The target is a DUF309 domain-containing protein from the Cyanobacteriota/Melainabacteria group.

Target sequence: MNEKERMEEFLTGVGQFNRREFFECHETLEHLWTNDRSPERELIQGIIQIAVGYYHYLRSNRVGALKLLTRGLARVKKFQDKTMRLNIRQFALDVESNIHSIETSQVDTFPPITIPIIEVLQD

Starting nanobody, numbered sequentially along the chain: QVQLQESGGGSVQAGGSLRLSCVASGSISSIDYTDWYRQAPGKQRELVAGIRGNDKADYGDFVKGRFTISRDNAKNTVYLQMDSLKPEDTAVYYCAATTIGYGFLLKRYWGHGTQVTVSS

Predicted starting complex, target first:
């Protein structure tokens, strides 16, 4: 896979995330992640984990949501802005805020959260 | 591997009821979600109802109040009770199971589908 094809597939997965198509995002990025040997492989994995975390959140699975969001956030926070053209800092802040809201809520209720958009930076 | 077999479809008059069954076999302990989807000719497949291992259920907006999803753990069976059926409920109904594979990898398995036809 050349770099253009890699970036196109990555941005397809990001688009699916931003449309809240989290299962599809996971499938697209898993395909990319499986064969990626670059340092960004861990960023891709982190985004998959966050997507699966929000999938669990939307299915009212609090334990699954917290587990996957927390693991994915830890991976994403290792990367600087513009890695794979993303506004990583803002995304990480938004996910961290969501985790805090979920952690401090009552077990029988889910707090209102705004699931973030992954902003793709322009040159 | 998970195998799913649906049953209970058929033809019924508007206002009638049907109960669909989905029997799971194989690696069933890994199932997180069992869902019913439906697809009418020329339409996209849409979620009807879903149930988690802890029996928490969710429903598509169009279904609220008419259909009930339930589970019999002893039989590894998930049911969809459909009441007050309308002609627009005519579709192939599919059972789907979603498993958590390697931590963050999801897999979805589908049954073959069962036809529901509601006559006016």
């Amino acid at each position: 896979m050349n770099e253009k094809e890699r970036m196109e597939e990555f941005l397809t997965g990001v688009g699916q995330f931003n449309r809240r198509e989290f299962f599809e995002c996971h499938e697209t990025l898993e395909h990319l992640w499986t064969n990626d040997r670059s340092p960004e492989r861990e960023l891709i994995q982190g985004i998959i984990q966050i997507a699966v975390g929000y999938y669990h959140y939307l299915r009212s699975n609090r334990v699954g949501a917290l587990k996957l969001l927390t693991r994915g956030l830890a991976r994403v926070k290792k990367f600087q802005d513009k890695t794979m053209r993303l506004n990583i800092r803002q995304f990480a802040l938004d996910v961290e805020s969501n985790i805090h809201s979920i952690e401090t809520s009552q077990v029988d209720t889910f707090p209102p959260i705004t699931i973030p958009i992954i902003e793709v930076l322009q040159d | 591997q998970v195998q799913l077999q649906e049953s209970g479809g058929g033809s019924v008059q508007a206002g009638g009821s049907l109960r669909l069954s989905c029997v799971a076999s194989g690696s069933i302990s890994s199932i997180d979600y069992t869902d019913w989807y439906r697809q009418a000719p020329g339409k996209q497949r849409e979620l009807v109802a879903g149930i988690r291992g802890n029996d928490k259920a969710d429903y598509g907006d169009f279904v609220k109040g008419r259909f009930t999803i339930s589970r019999d753990n002893a039989k590894n069976t998930v049911y969809l009770q459909m009441d007050s059926l309308k002609p627009e409920d005519t579709a192939v109904y599919y059972c789907a199971a979603t498993t958590i594979g390697y931590g963050f990898l999801l897999k979805r398995y589908w049954g073959h589908g069962t036809q529901v036809t509601v006559s006016s």

Every structure and change in binding described here is a model's prediction for that variant, not a measurement.

## Mutant 1: Y33Q

Binder Y33, in CDR1, lies against target Y55, H56 and R59 and hydrogen-bonds to H56 and N61. With glutamine in its place, the mutant comes out far behind the starting design in the prediction. The nanobody can no longer be placed reliably on the target. Glutamine can form hydrogen bonds, but probably lacks the nonpolar surface this site needs. The starting design remains the parent for further swaps.

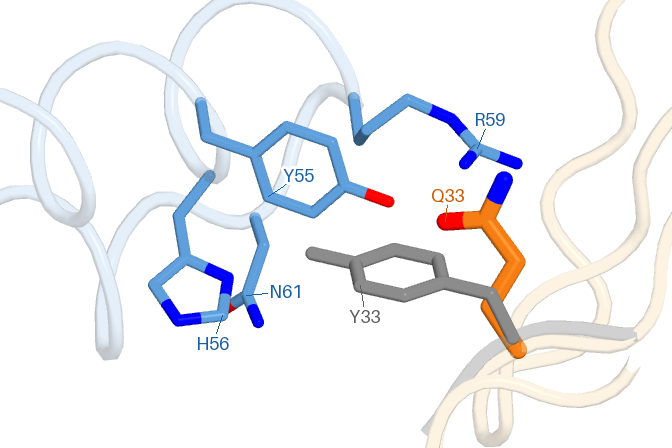
Y33Q overlaid on the parent's pose, with the old side chain in gray, the new one in orange, and target Y55, H56, R59 and N61 in blue. Here and below, any dashes link polar atoms that lie close in one sampled model; the description keeps to bonds found in a majority of the models.

## Mutant 2: T98S+F104H+L106E

These swaps fall in the binder's CDR3. T98 grazes target F23 and Y55, and F104 nestles among target W33, Q45, I48 and Q49. Binder L106 sits against target F23, H26, V52 and Y55, with a hydrogen bond from its backbone to H26.

The mutant underperforms badly in silico and is dropped. No dependable binding mode emerges. Putting polar or charged groups at two hydrophobic contacts is a likely cause, though the swaps cannot be judged separately.

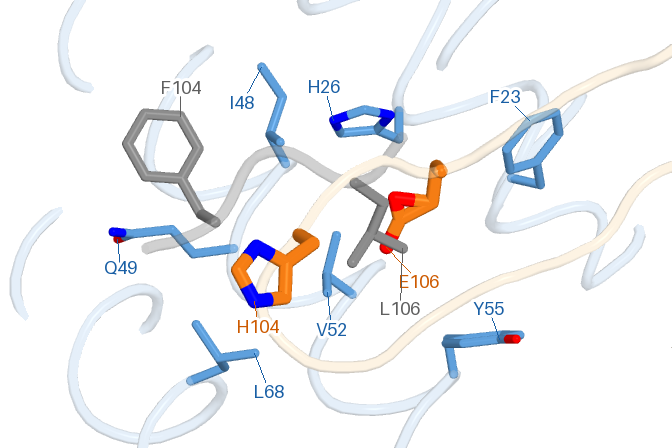
L106E and F104H with target F23, H26, I48, Q49, V52 and Y55.

## Mutant 3: L105W+L106V+R108G

Binder L105 rests on target E30, L106 occupies the patch around target F23 and V52, and binder R108 also leans on F23. Here the first grows, the second shortens and the third loses its side chain. The prediction puts the mutant far behind the parent, with no settled position on the target. Crowding, lost packing or a floppier CDR3 could each be responsible.

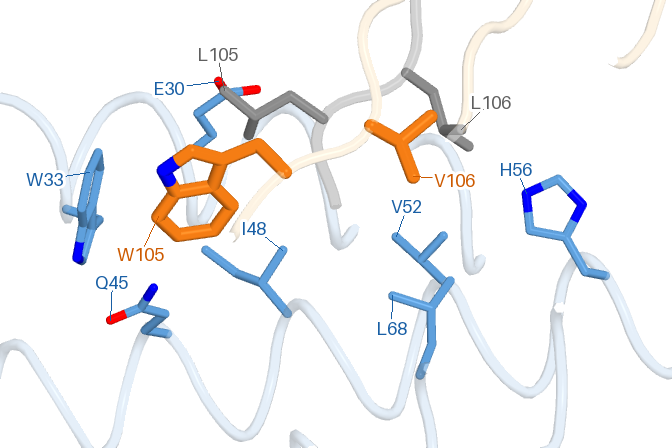
L106V and L105W with target E30, W33, Q45, I48, V52 and H56.

## Mutant 4: Y33R

Arginine replaces the binder tyrosine that contacts target Y55, H56, R59 and N61. This mutant underperforms the parent by a wide margin in silico, and its placement is uncertain. A flexible, charged chain is probably a poor substitute for the ring, especially beside the positive charge of target R59.

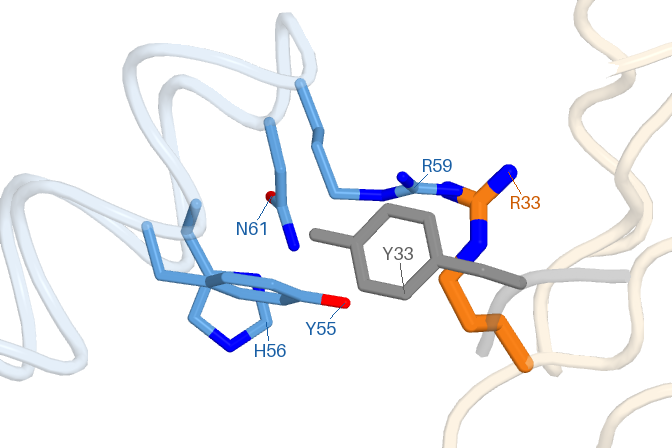
Y33R with target Y55, H56, R59 and N61.

## Mutant 5: K56R+T98I+K107R

Binder K56, in CDR2, contacts target S60. In CDR3, T98 only brushes target F23 and Y55, and binder K107 has no consistent partner. The mutant comes out ahead in the prediction and becomes the parent, carrying all three swaps forward.

Binder R56 keeps the contact with target S60, I98 settles against target F23, and R107 forms a salt bridge with target E30. Extra hydrophobic packing and the new charge pair are both plausible contributors, but neither is tested alone.

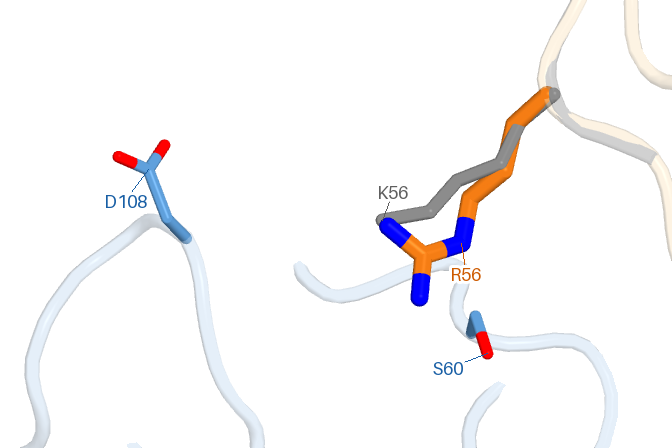
K56R with target S60 and D108.

## Mutant 6: F104Y

This swap adds a hydroxyl to the binder ring lodged among target W33, Q45, I48 and Q49. In silico the mutant underperforms, so F104 stays. The tyrosine gives up those contacts and meets target L68 instead, while binder R52 gains a hydrogen bond to target N61. The site seems unable to accommodate the polar tip in the ring's original position.

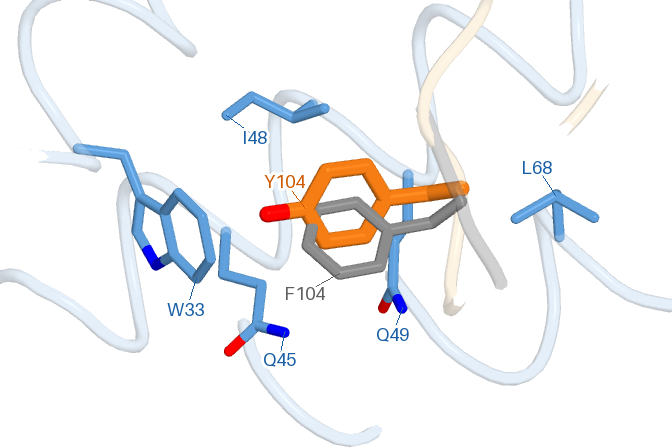
F104Y with target W33, Q45, I48, Q49 and L68.

## Mutant 7: D32I

Binder D32, next to Y33 in CDR1, makes only glancing contact with target H56. The isoleucine mutant outperforms the parent in silico and takes its place. I32 touches H56 just as lightly, so the contacts do not explain the gain.

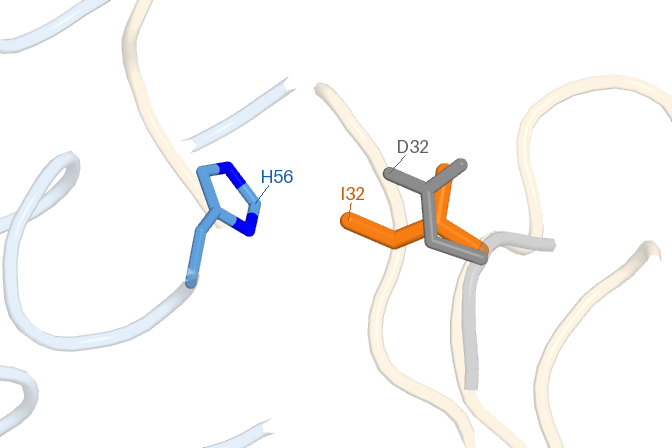
D32I with target H56.

## Mutant 8: Y33I+R52H+R108K

Each binder loop receives a swap. Y33 contacts target Y55, H56, R59 and N61. Binder R52 hydrogen-bonds to the backbone of target S60 and lies along N61, and binder R108 rests on target F23. The combination falls far behind in the prediction and is discarded. It yields no trustworthy complex, perhaps because all three loops are disturbed at once.

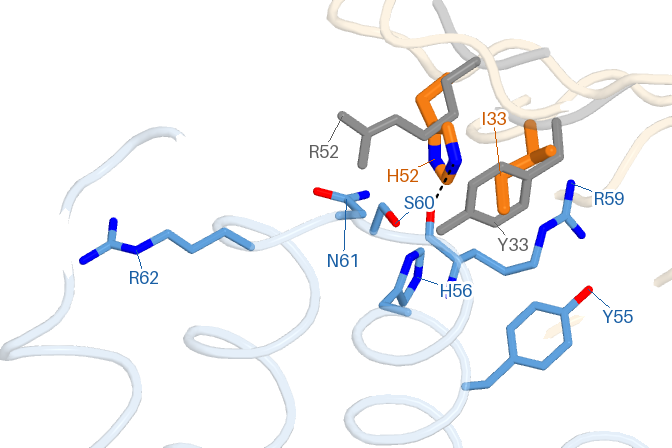
Y33I and R52H with target Y55, H56, R59, S60, N61 and R62.

## Mutant 9: R56D

In this parent, binder R56 only skims target S60 and D108. Reversing its charge leaves the prediction about level, and the parent is kept. D56 has no lasting contact with the target, while binder R52 picks up a hydrogen bond to the backbone of target R59. Position 56 appears to contribute little, although the new bond could mask a small loss.

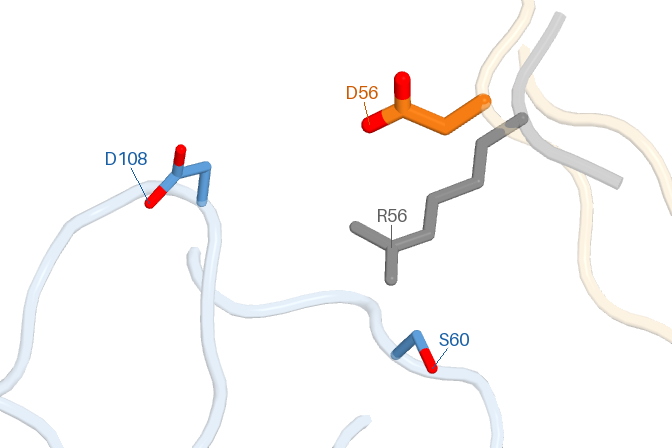
R56D with target S60 and D108.

## Mutant 10: I32P+Y33H+L106K

Binder I32 grazes target H56, and Y33 both packs and hydrogen-bonds around target H56 and N61. Binder L106 fits against target F23, V52 and Y55 while its backbone bonds to H26. In silico, the mutant heavily underperforms the parent and finds no clear docking position. Proline may distort CDR1, histidine offers a smaller and more polar ring, and lysine brings charge to a hydrophobic patch. Their shares of the loss are unknown.

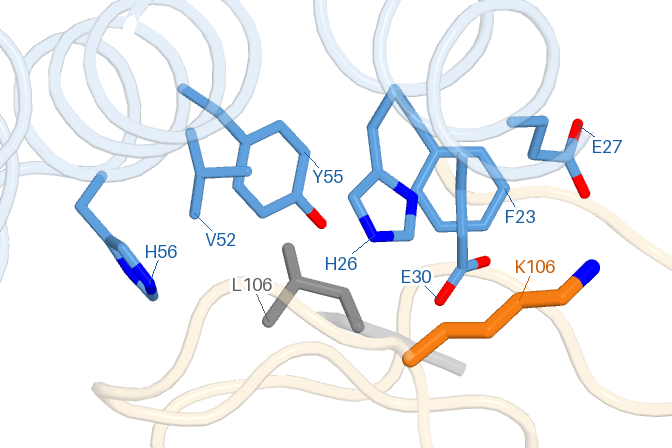
L106K with target F23, H26, E27, E30, V52, Y55 and H56.

## Mutant 11: F104Y+L106A+R107G

Binder F104 sits by target W33 and I48, L106 covers target F23, V52 and Y55, and R107 pairs with target E30. This mutant lands far behind the parent in the prediction, with a placement too uncertain to read contacts from. F104Y is already unfavorable alone. Trimming the leucine and removing the salt bridge probably add to the damage.

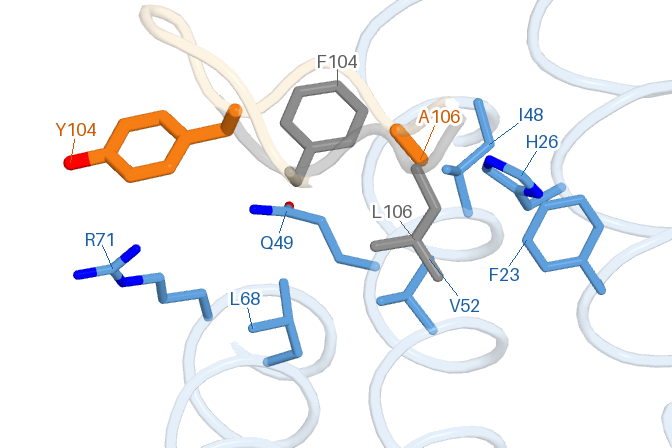
F104Y and L106A overlaid on the parent's pose, with target F23, H26, I48, Q49, V52 and L68.

## Mutant 12: Y33E

Glutamate takes the place of the binder ring that lies against target Y55, H56, R59 and N61. The result is severe underperformance in silico, with no reliable pose, and Y33 is retained. Although an acid could in principle pair with target R59, that apparently cannot make up for the lost packing surface.

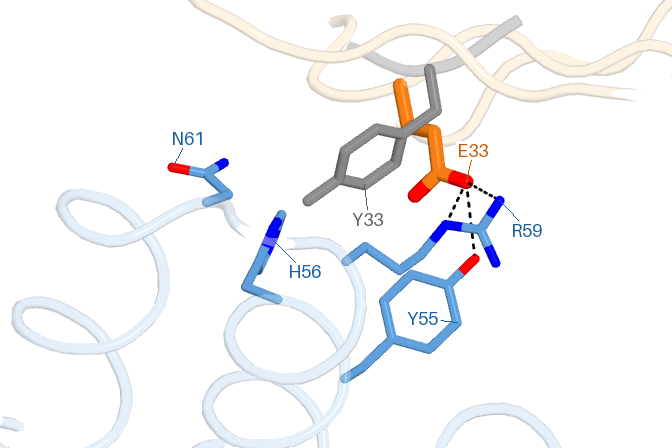
Y33E with target Y55, H56, R59 and N61.

## Mutant 13: L106F

Binder L106, which contacts target F23, V52 and Y55 and bonds to H26 through its backbone, becomes a larger hydrophobic residue. The mutant comes out behind in the prediction and is not kept.

Phenylalanine preserves those interactions and adds packing with target H26 and H56, and binder I98 now reaches target Y55. The added contacts do not account for a loss. One possibility is that the rigid ring fits this patch less comfortably than leucine does.

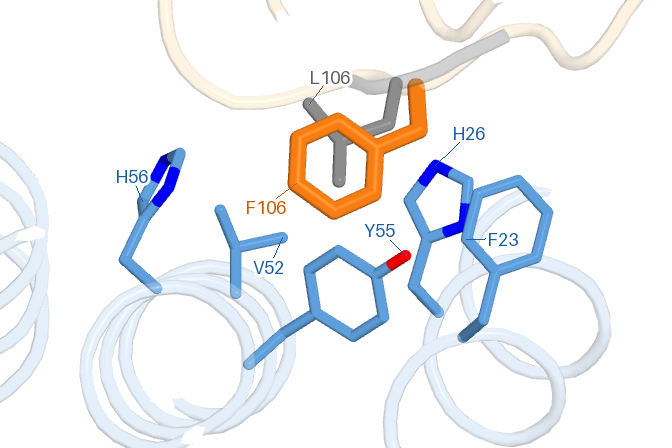
L106F with target F23, H26, V52, Y55 and H56.

## Mutant 14: R52N

Binder R52, in CDR2, hydrogen-bonds to the backbone of target S60 and rests against N61. With asparagine there, the mutant outperforms in silico and becomes the parent. N52 gives up the N61 contact but hydrogen-bonds to the backbones of both target R59 and S60. A short, neutral amide may suit this end of the target helix better than a long cation near R59.

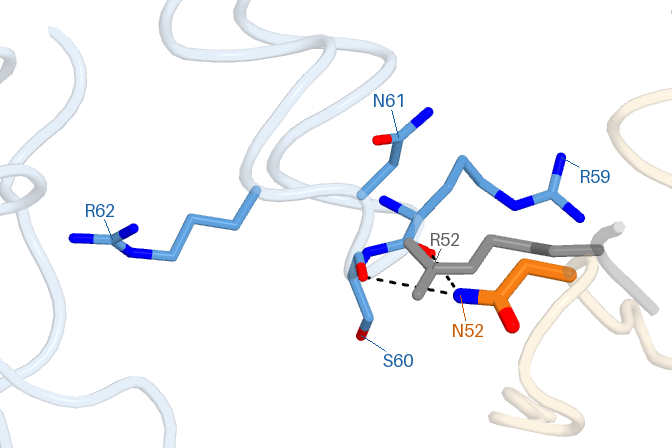
R52N with target R59, S60, N61 and R62.

## Mutant 15: Y33I

Isoleucine, this time as the only swap, replaces the binder tyrosine that contacts target Y55 and R59 and hydrogen-bonds to H56 and N61. The prediction places the mutant behind the parent.

I33 still lies against Y55 and R59 but loses H56 and N61. Unlike the polar replacements, which were made in earlier parents, it keeps a defined pose. This suggests that nonpolar bulk does part of the job, and that tyrosine's reach and hydrogen bonds do the rest.

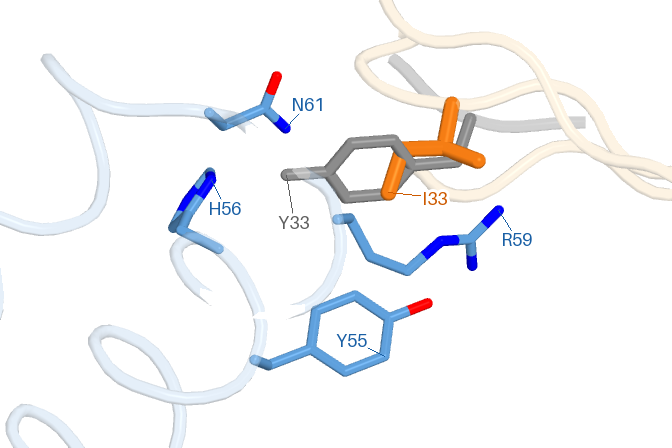
Y33I with target Y55, H56, R59 and N61.

## Mutant 16: I51P

Binder I51, in CDR2, has only marginal contact with target R59. The proline mutant underperforms in silico and is set aside. P51 gains a hydrogen bond from its backbone to R59, but binder N52 loses its bonds to the target backbone and merely rests on S60. Binder R56 also loses contact with target S60. Proline probably reshapes the loop at its neighbors' expense.

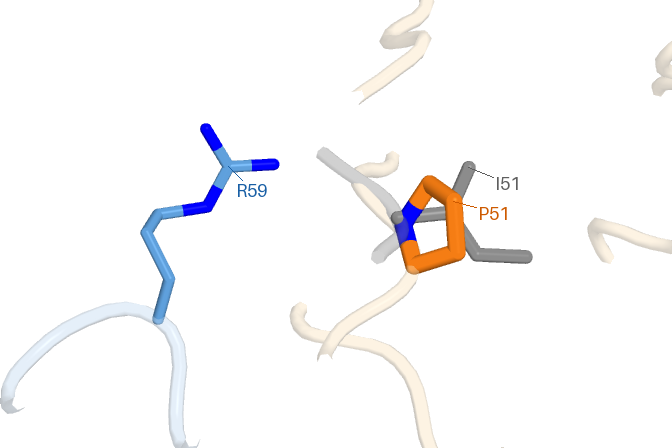
I51P with target R59.

## Mutant 17: R56T

In the current parent, binder R56 contacts target S60 and forms a salt bridge with target D108. Threonine performs about the same in silico, so the parent stands. T56 keeps the S60 contact without the salt bridge. As with R56D, the positive charge here seems dispensable.

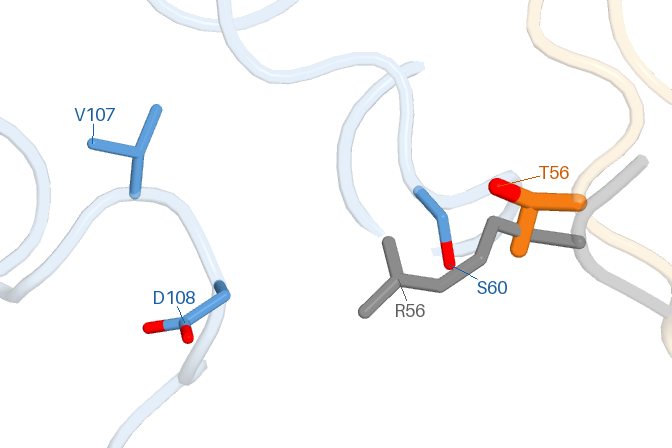
R56T with target S60, V107 and D108.

## Mutant 18: F104S+R107I+R108E

Binder F104 fills the site formed by target W33, Q45, I48 and Q49. Binder R108 leans on target F23, which binder R107 now only grazes. The mutant comes out far behind the parent in the prediction, without a credible bound arrangement. Losing the phenyl ring is a likely cause, though replacing both arginines may also matter.

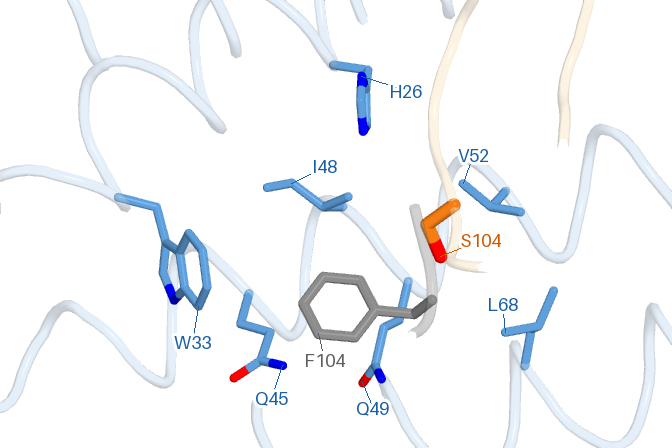
F104S with target H26, W33, Q45, I48, Q49, V52 and L68.

## The resulting design

The best design is mutant 14, which carries D32I+R52N+K56R+T98I+K107R. It far outperforms the starting nanobody in silico, and its interface is predicted with confidence.

Final sequence: QVQLQESGGGSVQAGGSLRLSCVASGSISSIIYTDWYRQAPGKQRELVAGINGNDRADYGDFVKGRFTISRDNAKNTVYLQMDSLKPEDTAVYYCAAITIGYGFLLRRYWGHGTQVTVSS

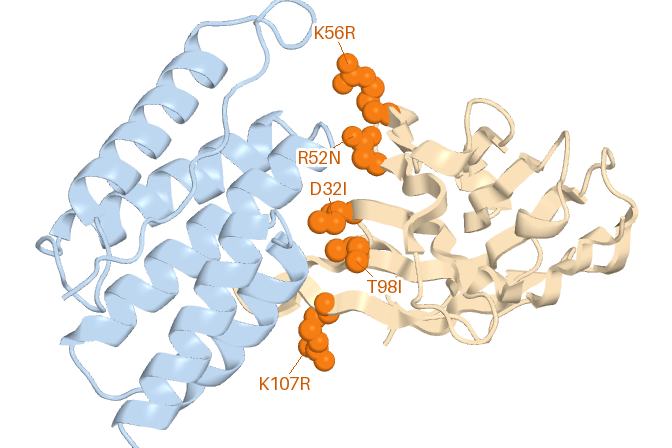
The whole final complex, with the target in pale blue, the binder in pale orange, and side chains that differ from the start as orange spheres.

## What the target wants

The predictions favor keeping three binder anchors. Position 33 does best with tyrosine, which covers target Y55 and R59 while hydrogen-bonding to H56 and N61. Position 104 favors a plain phenyl ring among target W33, Q45, I48 and Q49, where even an added hydroxyl is costly. Position 106 favors leucine over the larger phenylalanine against target F23, V52 and Y55.

Around these anchors, the predictions favor a short amide at binder position 52, bonding to the backbone of target R59 and S60. Isoleucine at binder position 32 also helps, for reasons the contacts do not reveal. Binder I98, R56 and R107 are favored as a group, although R107's salt bridge is absent from the final model and position 56 tolerates aspartate or threonine. Binder D35 and D58 form salt bridges with target R59 in both the starting and final designs, but their importance is untested. Binder L105 and R108 contact target E30 and F23 respectively, and neither is swapped alone.

The predictions argue against flexible polar or charged side chains at binder position 33, proline at 51, and combined CDR3 swaps that shrink the side chains at 104 or 106 or make them polar.